# Shaping a nanobody against an archaeal acetyltransferase

An arginine on a surface helix, with a long hydrocarbon stem and a positively charged tip, marks the site studied here. The target is an N-acetyltransferase from Archaeoglobaceae, and the binder is a 117-residue nanobody. All structures and binding effects described below are computed, and none has been measured.

Target sequence: MFSLEEITIRKASLEDYTEEKYEFIYNWMSQVADYLYFTPKRERMEKDRIRFLASLESNLTVVAVTNDGKVVGQCQLFKSDSPKLSHVAKVGIAVAPSYWRKGIGTALLRKIEEIAKSEGIIKIEAEVIAPNTAALNLFKKNGYHQEGRRLKKFNFKGSLVDEIEFGKFL

Starting nanobody: QVQLVESGGGLVQAGGSLRLSCAASGINVLIANMAWYRQDPGKQRALVARIDSYDDITYDDSVKGRFTISRDNAKNTVHLQMNSLKPEDTAVYYCNARKPFWPTDYWGQGTQVTVSS

Here is the predicted structure of the unmutated complex.
């Protein structure tokens, strides 16, 4: 009899991003780096960890965590300081590739949307480059609708690709 | 609310140095896109140096090798070290901040730099 690995979806804490735990995250983020504006570099890892810890103070963060405390997915909500945009937030999400197709992305979105709604957010936006079909499908199946397309915005492996703009009303 | 306060401007002779500081509140300089701009009389503001939220740095060609942008995380401050100053560097210098993902710019009040020949 085999046990399935249990994944917990919850708000992040500082203990989720210790040096050892962040190295695990940094390694799997490197596997998806071509899809991200963030480019992991080994010599910069501790500096990037400190920057990410600082971001937790400003940005609501939800994590998917294994029984042994490894973060295999994370989702952040970015609010605007403009009072005209106080009802809108942008979301960023990443899941370790070895944990795809297990419902983790959906669980992260559902949790952060629940908290965002309780904090007065009415609309969540997301930006996804066109080659990132996994993220495109994740947002579409979770009720996000395409609201725009920015032509040739992103350099993906030396080719200029479009960015898809999504929105969802909570 | 975000506030940026520049300091360190003043009068300096050609060939001299100045260090500009931009103290921030309401935004964490470690995770923001930070920049210095300058405005010559009668012209639009022009980029001098930028350090983005990933520590990638860009300098205008006219200051490259003479100016250095840096962050002081402990003081939530960004600096512009200006060496080998020329009369052409005379301008009002502005600190700029932008959070990732949002198009809102934040500006300081500016600090005058005057380089005498």
């Amino acid at each position: 009899m085999f046990s399935l690995e249990e994944i917990t979806i919850r708000k992040a804490s500082l203990e989720d991003y210790t040096e050892e735990k962040y190295e695990f995250i940094y390694n799997w983020m490197s596997q998806v780096a071509d899809y991200l504006y963030f480019t992991p570099k080994r010599e910069r890892m501790e500096k990037d960890r400190i920057r990410f810890l600082a971001s937790l103070e400003s940005n609501l963060t939800v994590v998917a965590v294994t029984n042994d405390g490894k973060v295999v997915g994370q989702c952040q909500l970015f609010k605007s300081d403009s009072p005209k945009l106080s009802h809108v937030a942008k979301v960023g999400i990443a899941v370790a590739p070895s944990y795809w197709r297990k419902g983790i992305g959906t669980a992260l979105l559902r949790k952060i949307e629940e908290i965002a709604k309780s904090e007065g957010i009415i609309k969540i936006e997301a930006e996804v480059i066109a080659p990132n079909t996994a993220a495109l499908n994740l947002f579409k199946k979770n009720g996000y609708h395409q609201e725009g397309r920015r032509l040739k915005k992103f350099n993906f492996k030396g080719s200029l690709v479009d960015e898809i703009e999504f929105g969802k009303f909570l | 609310q975000v506030q940026l306060v520049e300091s360190g401007g003043g009068l300096v002779q050609a060939g001299g140095s100045l260090r500009l500081s931009c103290a921030a509140s309401g935004i964490n300089v470690l995770i923001a896109n930070m920049a210095w701009y300058r405005q010559d009389p009668g012209k639009q503001r022009a980029l001098v140096a930028r350090i983005d939220s990933y520590d990638d740095i860009t300098y205008d060609d006219s200051v490259k090798g003479r100016f250095t942008i840096s962050r002081d995380n402990a003081k939530n401050t960004v600096h512009l070290q200006m060496n080998s100053l020329k009369p052409e560097d005379t301008a009002v210098y502005y600190c700029n901040a932008r959070k990732p993902f949002w198009p809102t710019d934040y500006w300081g009040q500016g600090t005058q730099v005057t380089v005498s020949s």

Residues are numbered sequentially along each chain, without an antibody numbering scheme. At the outset, the nanobody's CDR1 loop rests on the target helix bearing that arginine, Arg51. CDR2 reaches the target's Tyr37, Phe38, Arg44 and Arg51, while CDR3 covers its strands and loops from Phe78 to Lys90. Every mutation is made in the nanobody, and each design is compared with the template, the best design up to that point.

## 1. Positions 53 and 55

Mutating serine 53 to glutamate and aspartate 55 to glycine in CDR2 makes computed binding go up. Gly55 gives up a salt bridge to the target's Arg51, and Glu53, like the serine before it, only grazes that arginine. The contacts do not explain the gain. Both mutations enter the template.

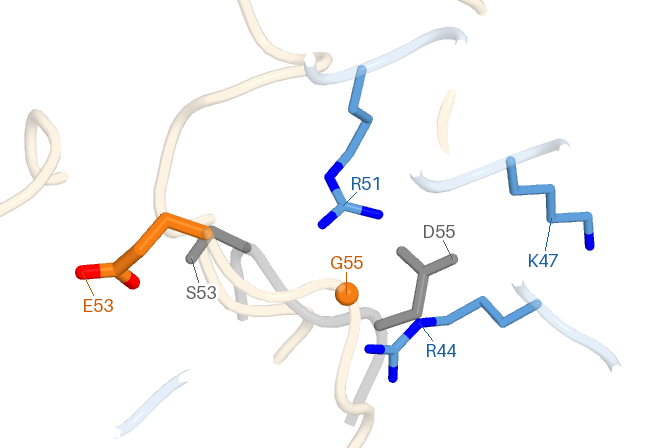
Serine 53 to glutamate and aspartate 55 to glycine, with old side chains gray, new ones orange, and target residues Arg44, Lys47 and Arg51 blue. Dashes in these pictures mark polar contacts in a single prediction; the discussion ignores those that don't recur across predictions.

## 2. Positions 31 and 54

With isoleucine 31 to phenylalanine and tyrosine 54 to phenylalanine, computed binding goes down sharply. No reliable pose emerges. In the template, Ile31 lies against the target's Ala54 and Ser55, and Tyr54 against its Tyr37 and Phe38. A ring may be too bulky beside the helix, or the tyrosine hydroxyl may matter. The template stays.

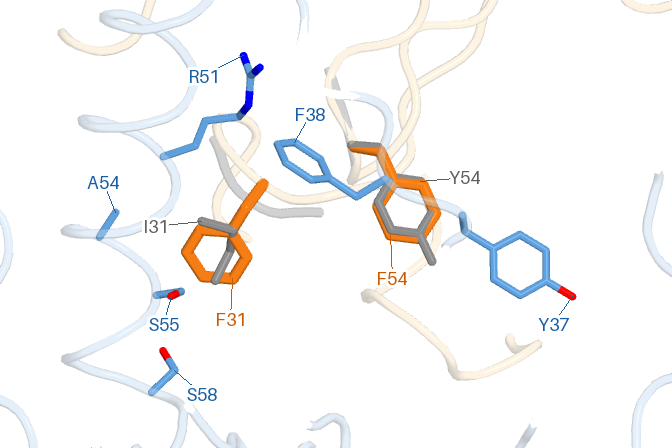
Isoleucine 31 and tyrosine 54, each mutated to phenylalanine, with target Tyr37, Phe38, Arg51, Ala54 and Ser55.

## 3. Positions 30 and 54

Leucine 30 to valine with tyrosine 54 to aspartate is predicted to be very harmful. The complex cannot be modelled with confidence, and both mutations are dropped. Valine may fall short of the target's Ile50, Arg51 and Ala54, which Leu30 covers, while a small charged aspartate seems a poor partner for the target rings of Tyr37 and Phe38.

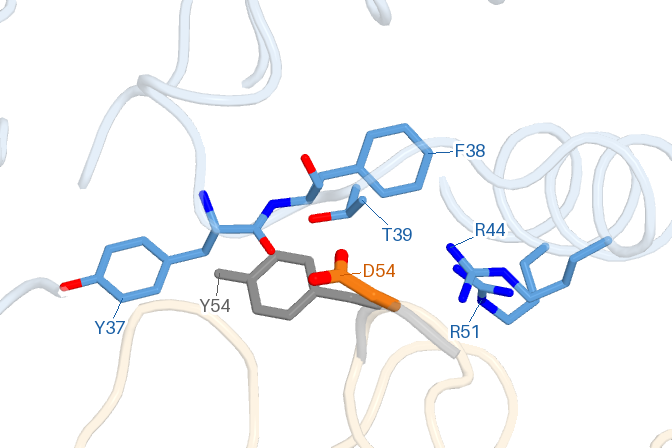
Tyrosine 54 to aspartate, overlaid on the earlier design's pose, with target Tyr37, Phe38, Arg44 and Arg51.

## 4. Positions 55 and 102

Computed binding goes far down on mutating glycine 55 to tyrosine and tryptophan 102 to tyrosine. The pose becomes uncertain, so the template stands. Its Trp102 hydrogen-bonds to the backbone of target Phe78 and nestles among target Lys79, Ser80, Leu85, Val88, Ala89 and Lys90. A single ring may fill that space poorly, though the added bulk at 55 could also be responsible.

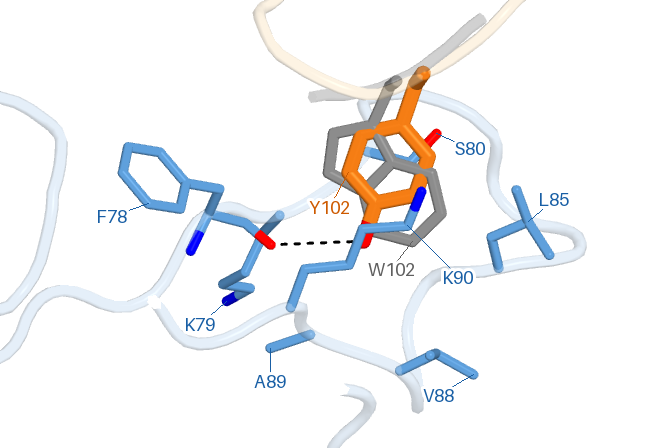
Tryptophan 102 to tyrosine, with target Phe78, Lys79, Ser80, Leu85, Val88, Ala89 and Lys90.

## 5. Positions 56 and 101

Aspartate 56 to glutamine plus phenylalanine 101 to tryptophan is predicted to be severely harmful. Without a dependable pose, the cause can only be inferred. Neutral glutamine cannot replace the salt bridges from Asp56 to the target's Lys41 and Arg44, and tryptophan may crowd the target's Phe78. Neither is kept.

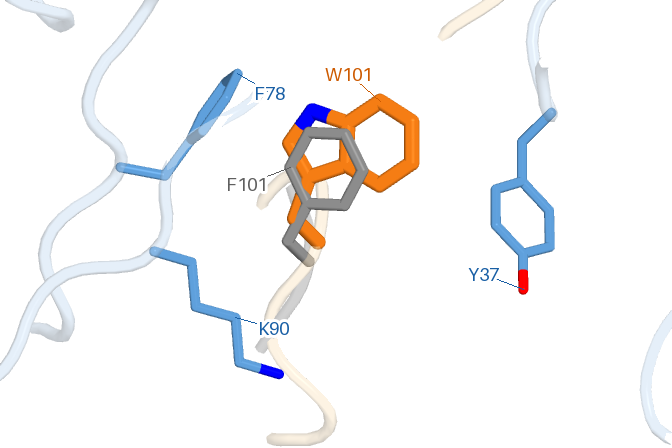
Phenylalanine 101 to tryptophan, with target Tyr37, Phe78 and Lys90.

## 6. Positions 99 and 106

In CDR3, lysine 99 to arginine with tyrosine 106 to histidine is predicted to be helpful. Arg99 preserves the lysine's packing and salt bridge with the target's Asp81. His106 donates a hydrogen bond to that aspartate, which Tyr106 hardly reaches. A second polar partner for the carboxylate plausibly helps, and the pair joins the template.

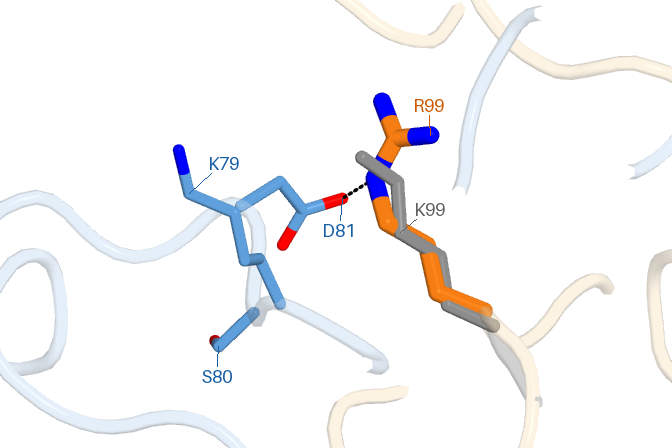
Lysine 99 to arginine, with target Lys79, Ser80 and Asp81.

## 7. Positions 53 and 101

Glutamate 53 to isoleucine and phenylalanine 101 to leucine together send computed binding down. Leu101 retains contact with target Phe78 and the backbone hydrogen bond to target Lys90, and now packs against that lysine too. Ile53 still only brushes the target's Arg51. No lost contact accounts for the decline, although removing negative charge near an arginine might. Both are discarded.

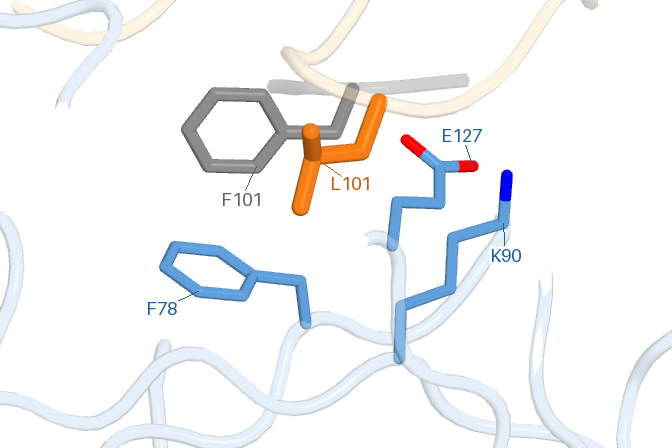
Phenylalanine 101 to leucine, with target Phe78, Lys90 and Glu127.

## 8. Positions 31 and 99

Isoleucine 31 to leucine with arginine 99 to isoleucine is predicted to be harmless, with no clear gain. Leu31 covers the same target residues, Arg51, Ala54 and Ser55. Ile99 loses the salt bridge to the target's Asp81 but still rests against it, suggesting that the charge is dispensable unless leucine compensates. The template is unchanged.

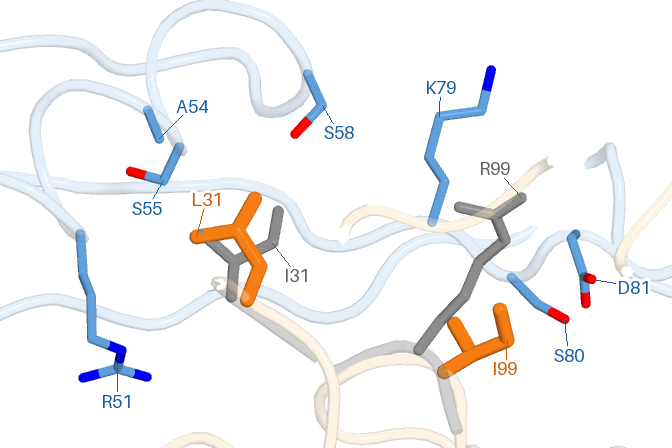
Isoleucine 31 to leucine and arginine 99 to isoleucine, with target Arg51, Ala54, Ser55 and Asp81.

## 9. Positions 30 and 54

When the mutations are leucine 30 to tryptophan and tyrosine 54 to leucine, computed binding goes down. Trp30 lies more fully against the target's Ile50 and Arg51, and Leu54 keeps the tyrosine's backbone hydrogen bonds and its target neighbours Tyr37 and Phe38. Leucine may suit those rings less well than an aromatic partner does. The pair is set aside.

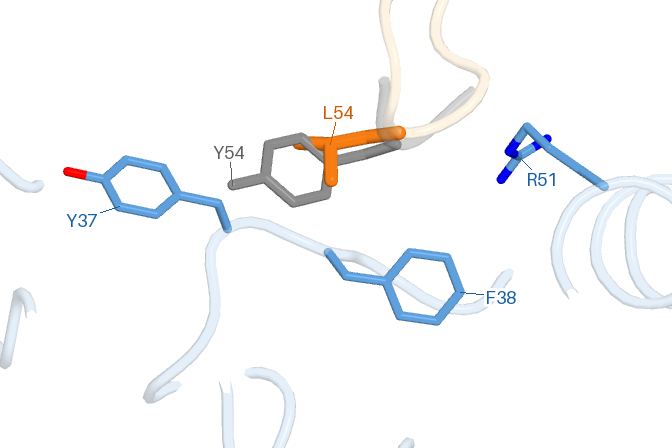
Tyrosine 54 to leucine, with target Tyr37, Phe38 and Arg51.

## 10. Positions 56 and 99

Aspartate 56 to valine with arginine 99 to glutamine is predicted to be harmful. Val56 loses both salt bridges, to target Lys41 and Arg44, and finds no lasting contact. Gln99 exchanges its salt bridge with target Asp81 for a hydrogen bond. Since design 8 tolerates a neutral residue at 99, position 56 is the likelier cause. The template is retained.

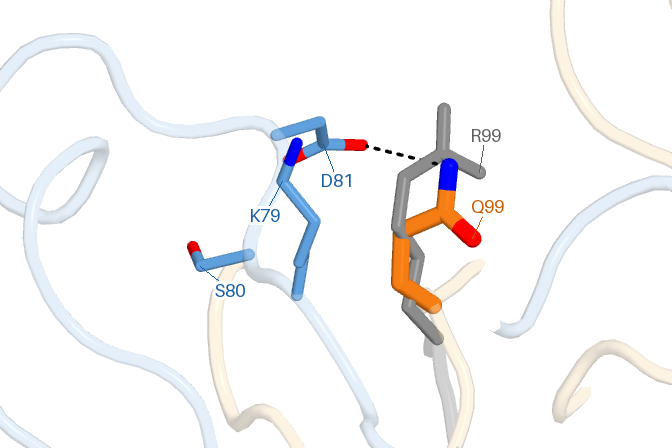
Arginine 99 to glutamine, with target Lys79, Ser80 and Asp81.

## 11. Positions 55 and 100

Computed binding goes up with glycine 55 to asparagine and proline 100 to glutamate. Where glycine offers almost nothing, Asn55 leans on the target's Arg44 and hydrogen-bonds to its Asp48. Glu100 keeps proline's contact with target Phe78, adding a salt bridge to target Arg51 and a hydrogen bond to target Asn59. The nanobody's framework Arg71 also no longer lies close to the like-charged Arg51. Both mutations are carried forward.

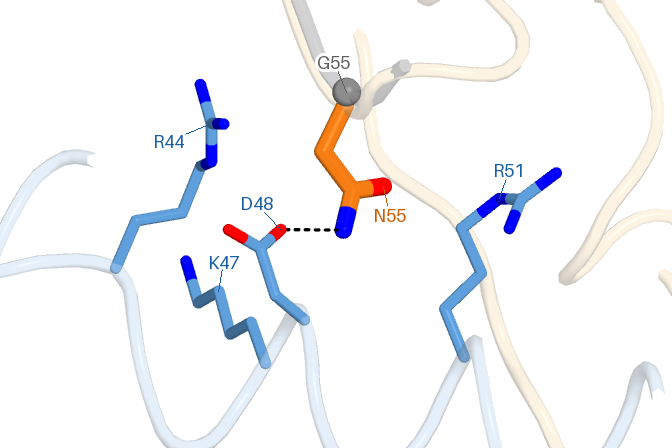
Glycine 55 to asparagine, with target Arg44, Lys47, Asp48 and Arg51.

## 12. Positions 56 and 101

Mutating aspartate 56 to alanine and phenylalanine 101 to asparagine brings computed binding down. Asn101 preserves the contacts with target Phe78 and Lys90. Ala56, however, forfeits both salt bridges, and the nearby Tyr54 loses its backbone hydrogen bond to target Arg44. This again points to the acid at 56, and neither mutation is adopted.

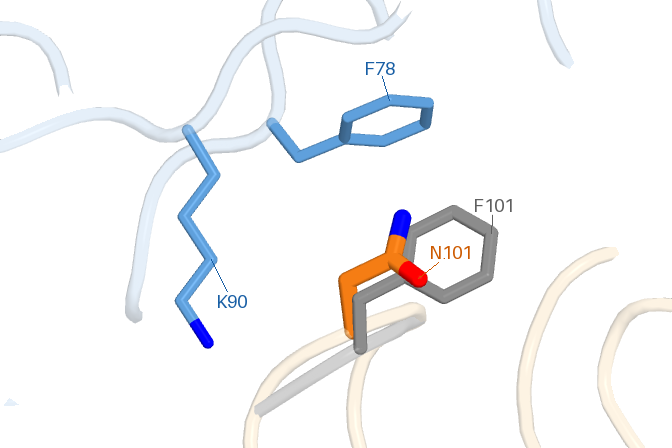
Phenylalanine 101 to asparagine, with target Phe78 and Lys90.

## 13. Positions 54 and 106

Tyrosine 54 to leucine combined with histidine 106 to tyrosine is predicted to be strongly harmful. Leu54 still meets the target's Tyr37 and Phe38, and Tyr106 here hydrogen-bonds to its Asp81 as histidine does. The contacts leave so large a loss unexplained, though Leu54 also accompanies the decline in design 9. The template holds.

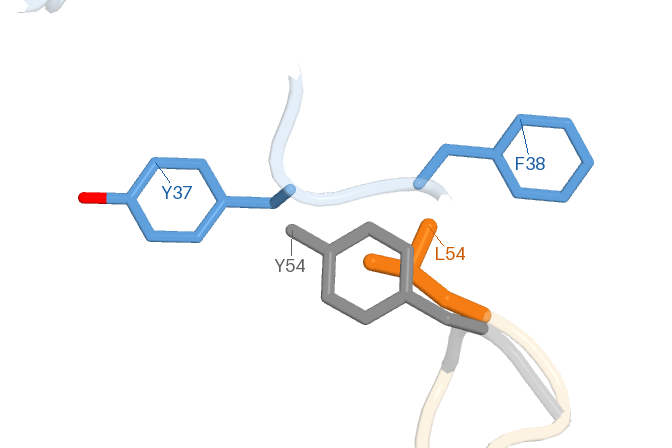
Tyrosine 54 to leucine, with target Tyr37 and Phe38.

## 14. Position 101

Phenylalanine 101 to lysine, on its own, is predicted to be helpful. Lys101 keeps the contact with target Phe78 and the backbone hydrogen bond to target Lys90, and adds packing against that lysine. Its flexible stem may fit better than a ring, but leucine makes the same contacts in design 7, so these cannot be the whole explanation. Lys101 enters the template.

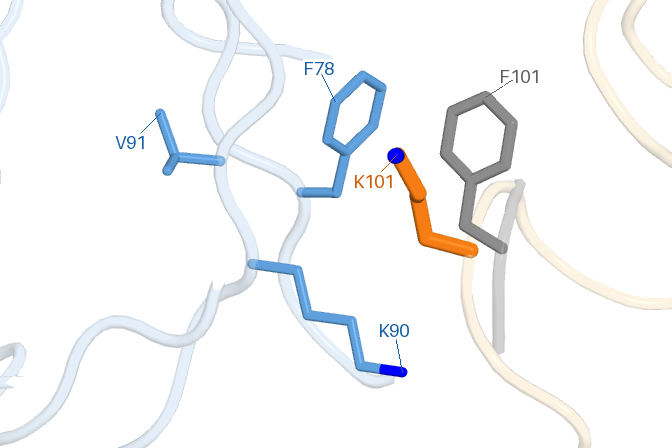
Phenylalanine 101 to lysine, with target Phe78, Lys90 and Val91.

## 15. Position 100

The single mutation glutamate 100 to tyrosine drives computed binding steeply down. Tyr100 still touches the target's Phe78, but the salt bridge to its Arg51 and the hydrogen bond to its Asn59 vanish. Those polar links therefore appear to be what this position chiefly contributes, and glutamate stays.

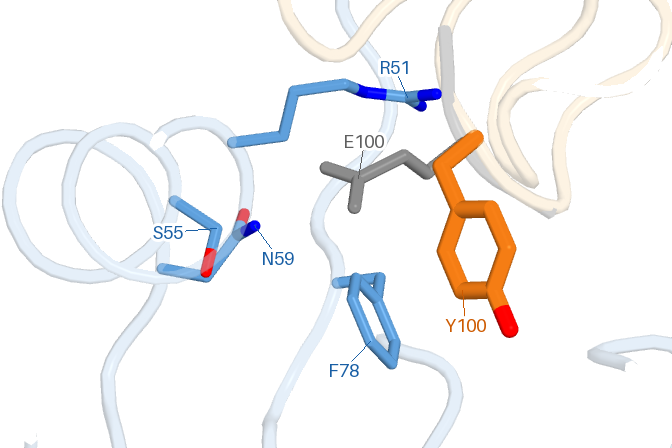
Glutamate 100 to tyrosine, with target Arg51, Ser55, Asn59 and Phe78.

## 16. Positions 28 and 53

Asparagine 28 to isoleucine with glutamate 53 to serine is predicted to be harmful. Position 28 remains peripheral, skimming target Ser58 instead of target Ala54. Ser53 keeps a backbone hydrogen bond to target Arg51, but Glu100 loses its bond to target Asn59. As in design 7, less negative charge near the arginine may contribute. Both are rejected.

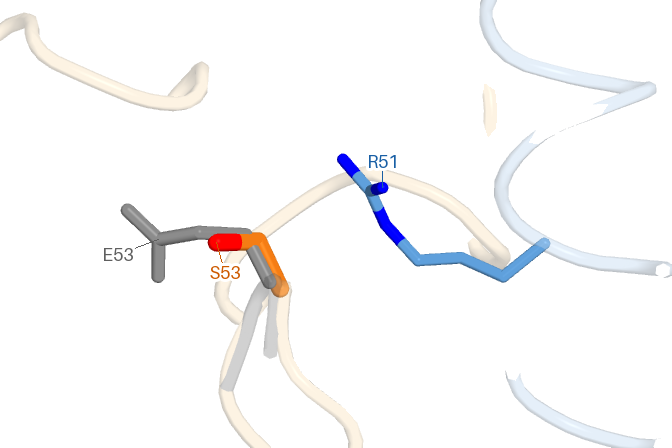
Glutamate 53 to serine, with target Arg51.

## 17. Positions 55 and 106

With asparagine 55 to aspartate and histidine 106 to tyrosine, computed binding goes down. Asp55 gains a salt bridge to target Lys47 but faces the like charge of target Asp48, formerly its hydrogen-bond partner. Glu100 also loses its salt bridge, and Ile31 its packing, with target Arg51. Tyr106 keeps the bond to target Asp81, so the disturbance more plausibly starts at 55. The template is kept.

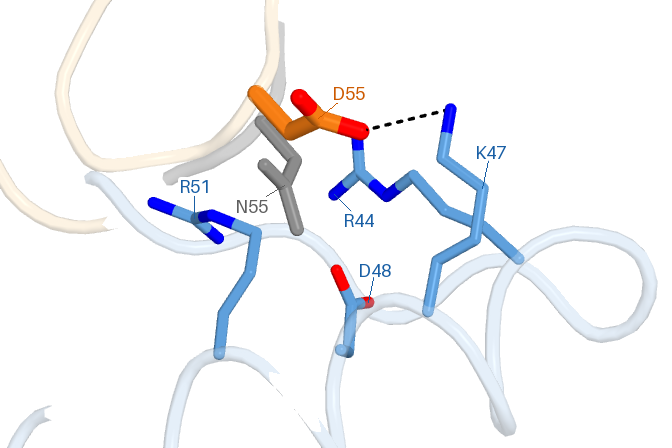
Asparagine 55 to aspartate, with target Arg44, Lys47, Asp48 and Arg51.

## What the target asks of a binder

The best is design 14, carrying Glu53, Asn55, Arg99, Glu100, Lys101 and His106. It is predicted to bind far better than the starting nanobody, with a confidently modelled interface.

Final nanobody: QVQLVESGGGLVQAGGSLRLSCAASGINVLIANMAWYRQDPGKQRALVARIDEYNDITYDDSVKGRFTISRDNAKNTVHLQMNSLKPEDTAVYYCNARREKWPTDHWGQGTQVTVSS

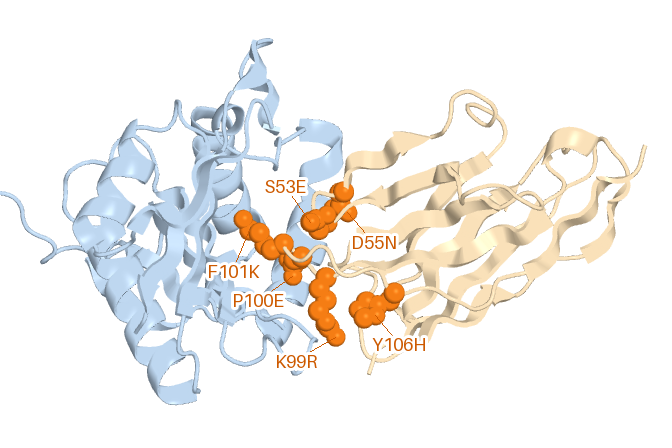
The whole final complex, with the target pale blue, the nanobody pale orange, and side chains that differ from the start as orange spheres.

The predictions favor carefully placed acids against the target's basic residues: Glu100 for Arg51, Asp56 for Lys41 and Arg44, and probably Glu53 nearby. Between those basic residues lies the target's Asp48, where neutral Asn55 appears preferable to another acid.

For packing, they favor medium aliphatic side chains at 30 and 31 along the helix, Tyr54 against the target's Tyr37 and Phe38, and Trp102 beside its Leu85 and Val88. Lysine is preferred to phenylalanine at 101. At the target's Asp81, His106 is favored, while position 99 seems more tolerant.

The changes to avoid are removing the acids at 56 or 100, replacing Tyr54 or Trp102, and introducing large rings at 30, 31 or 55. Only the preferences at 100 and 101 rest on single mutations; the others are inferred from pairs.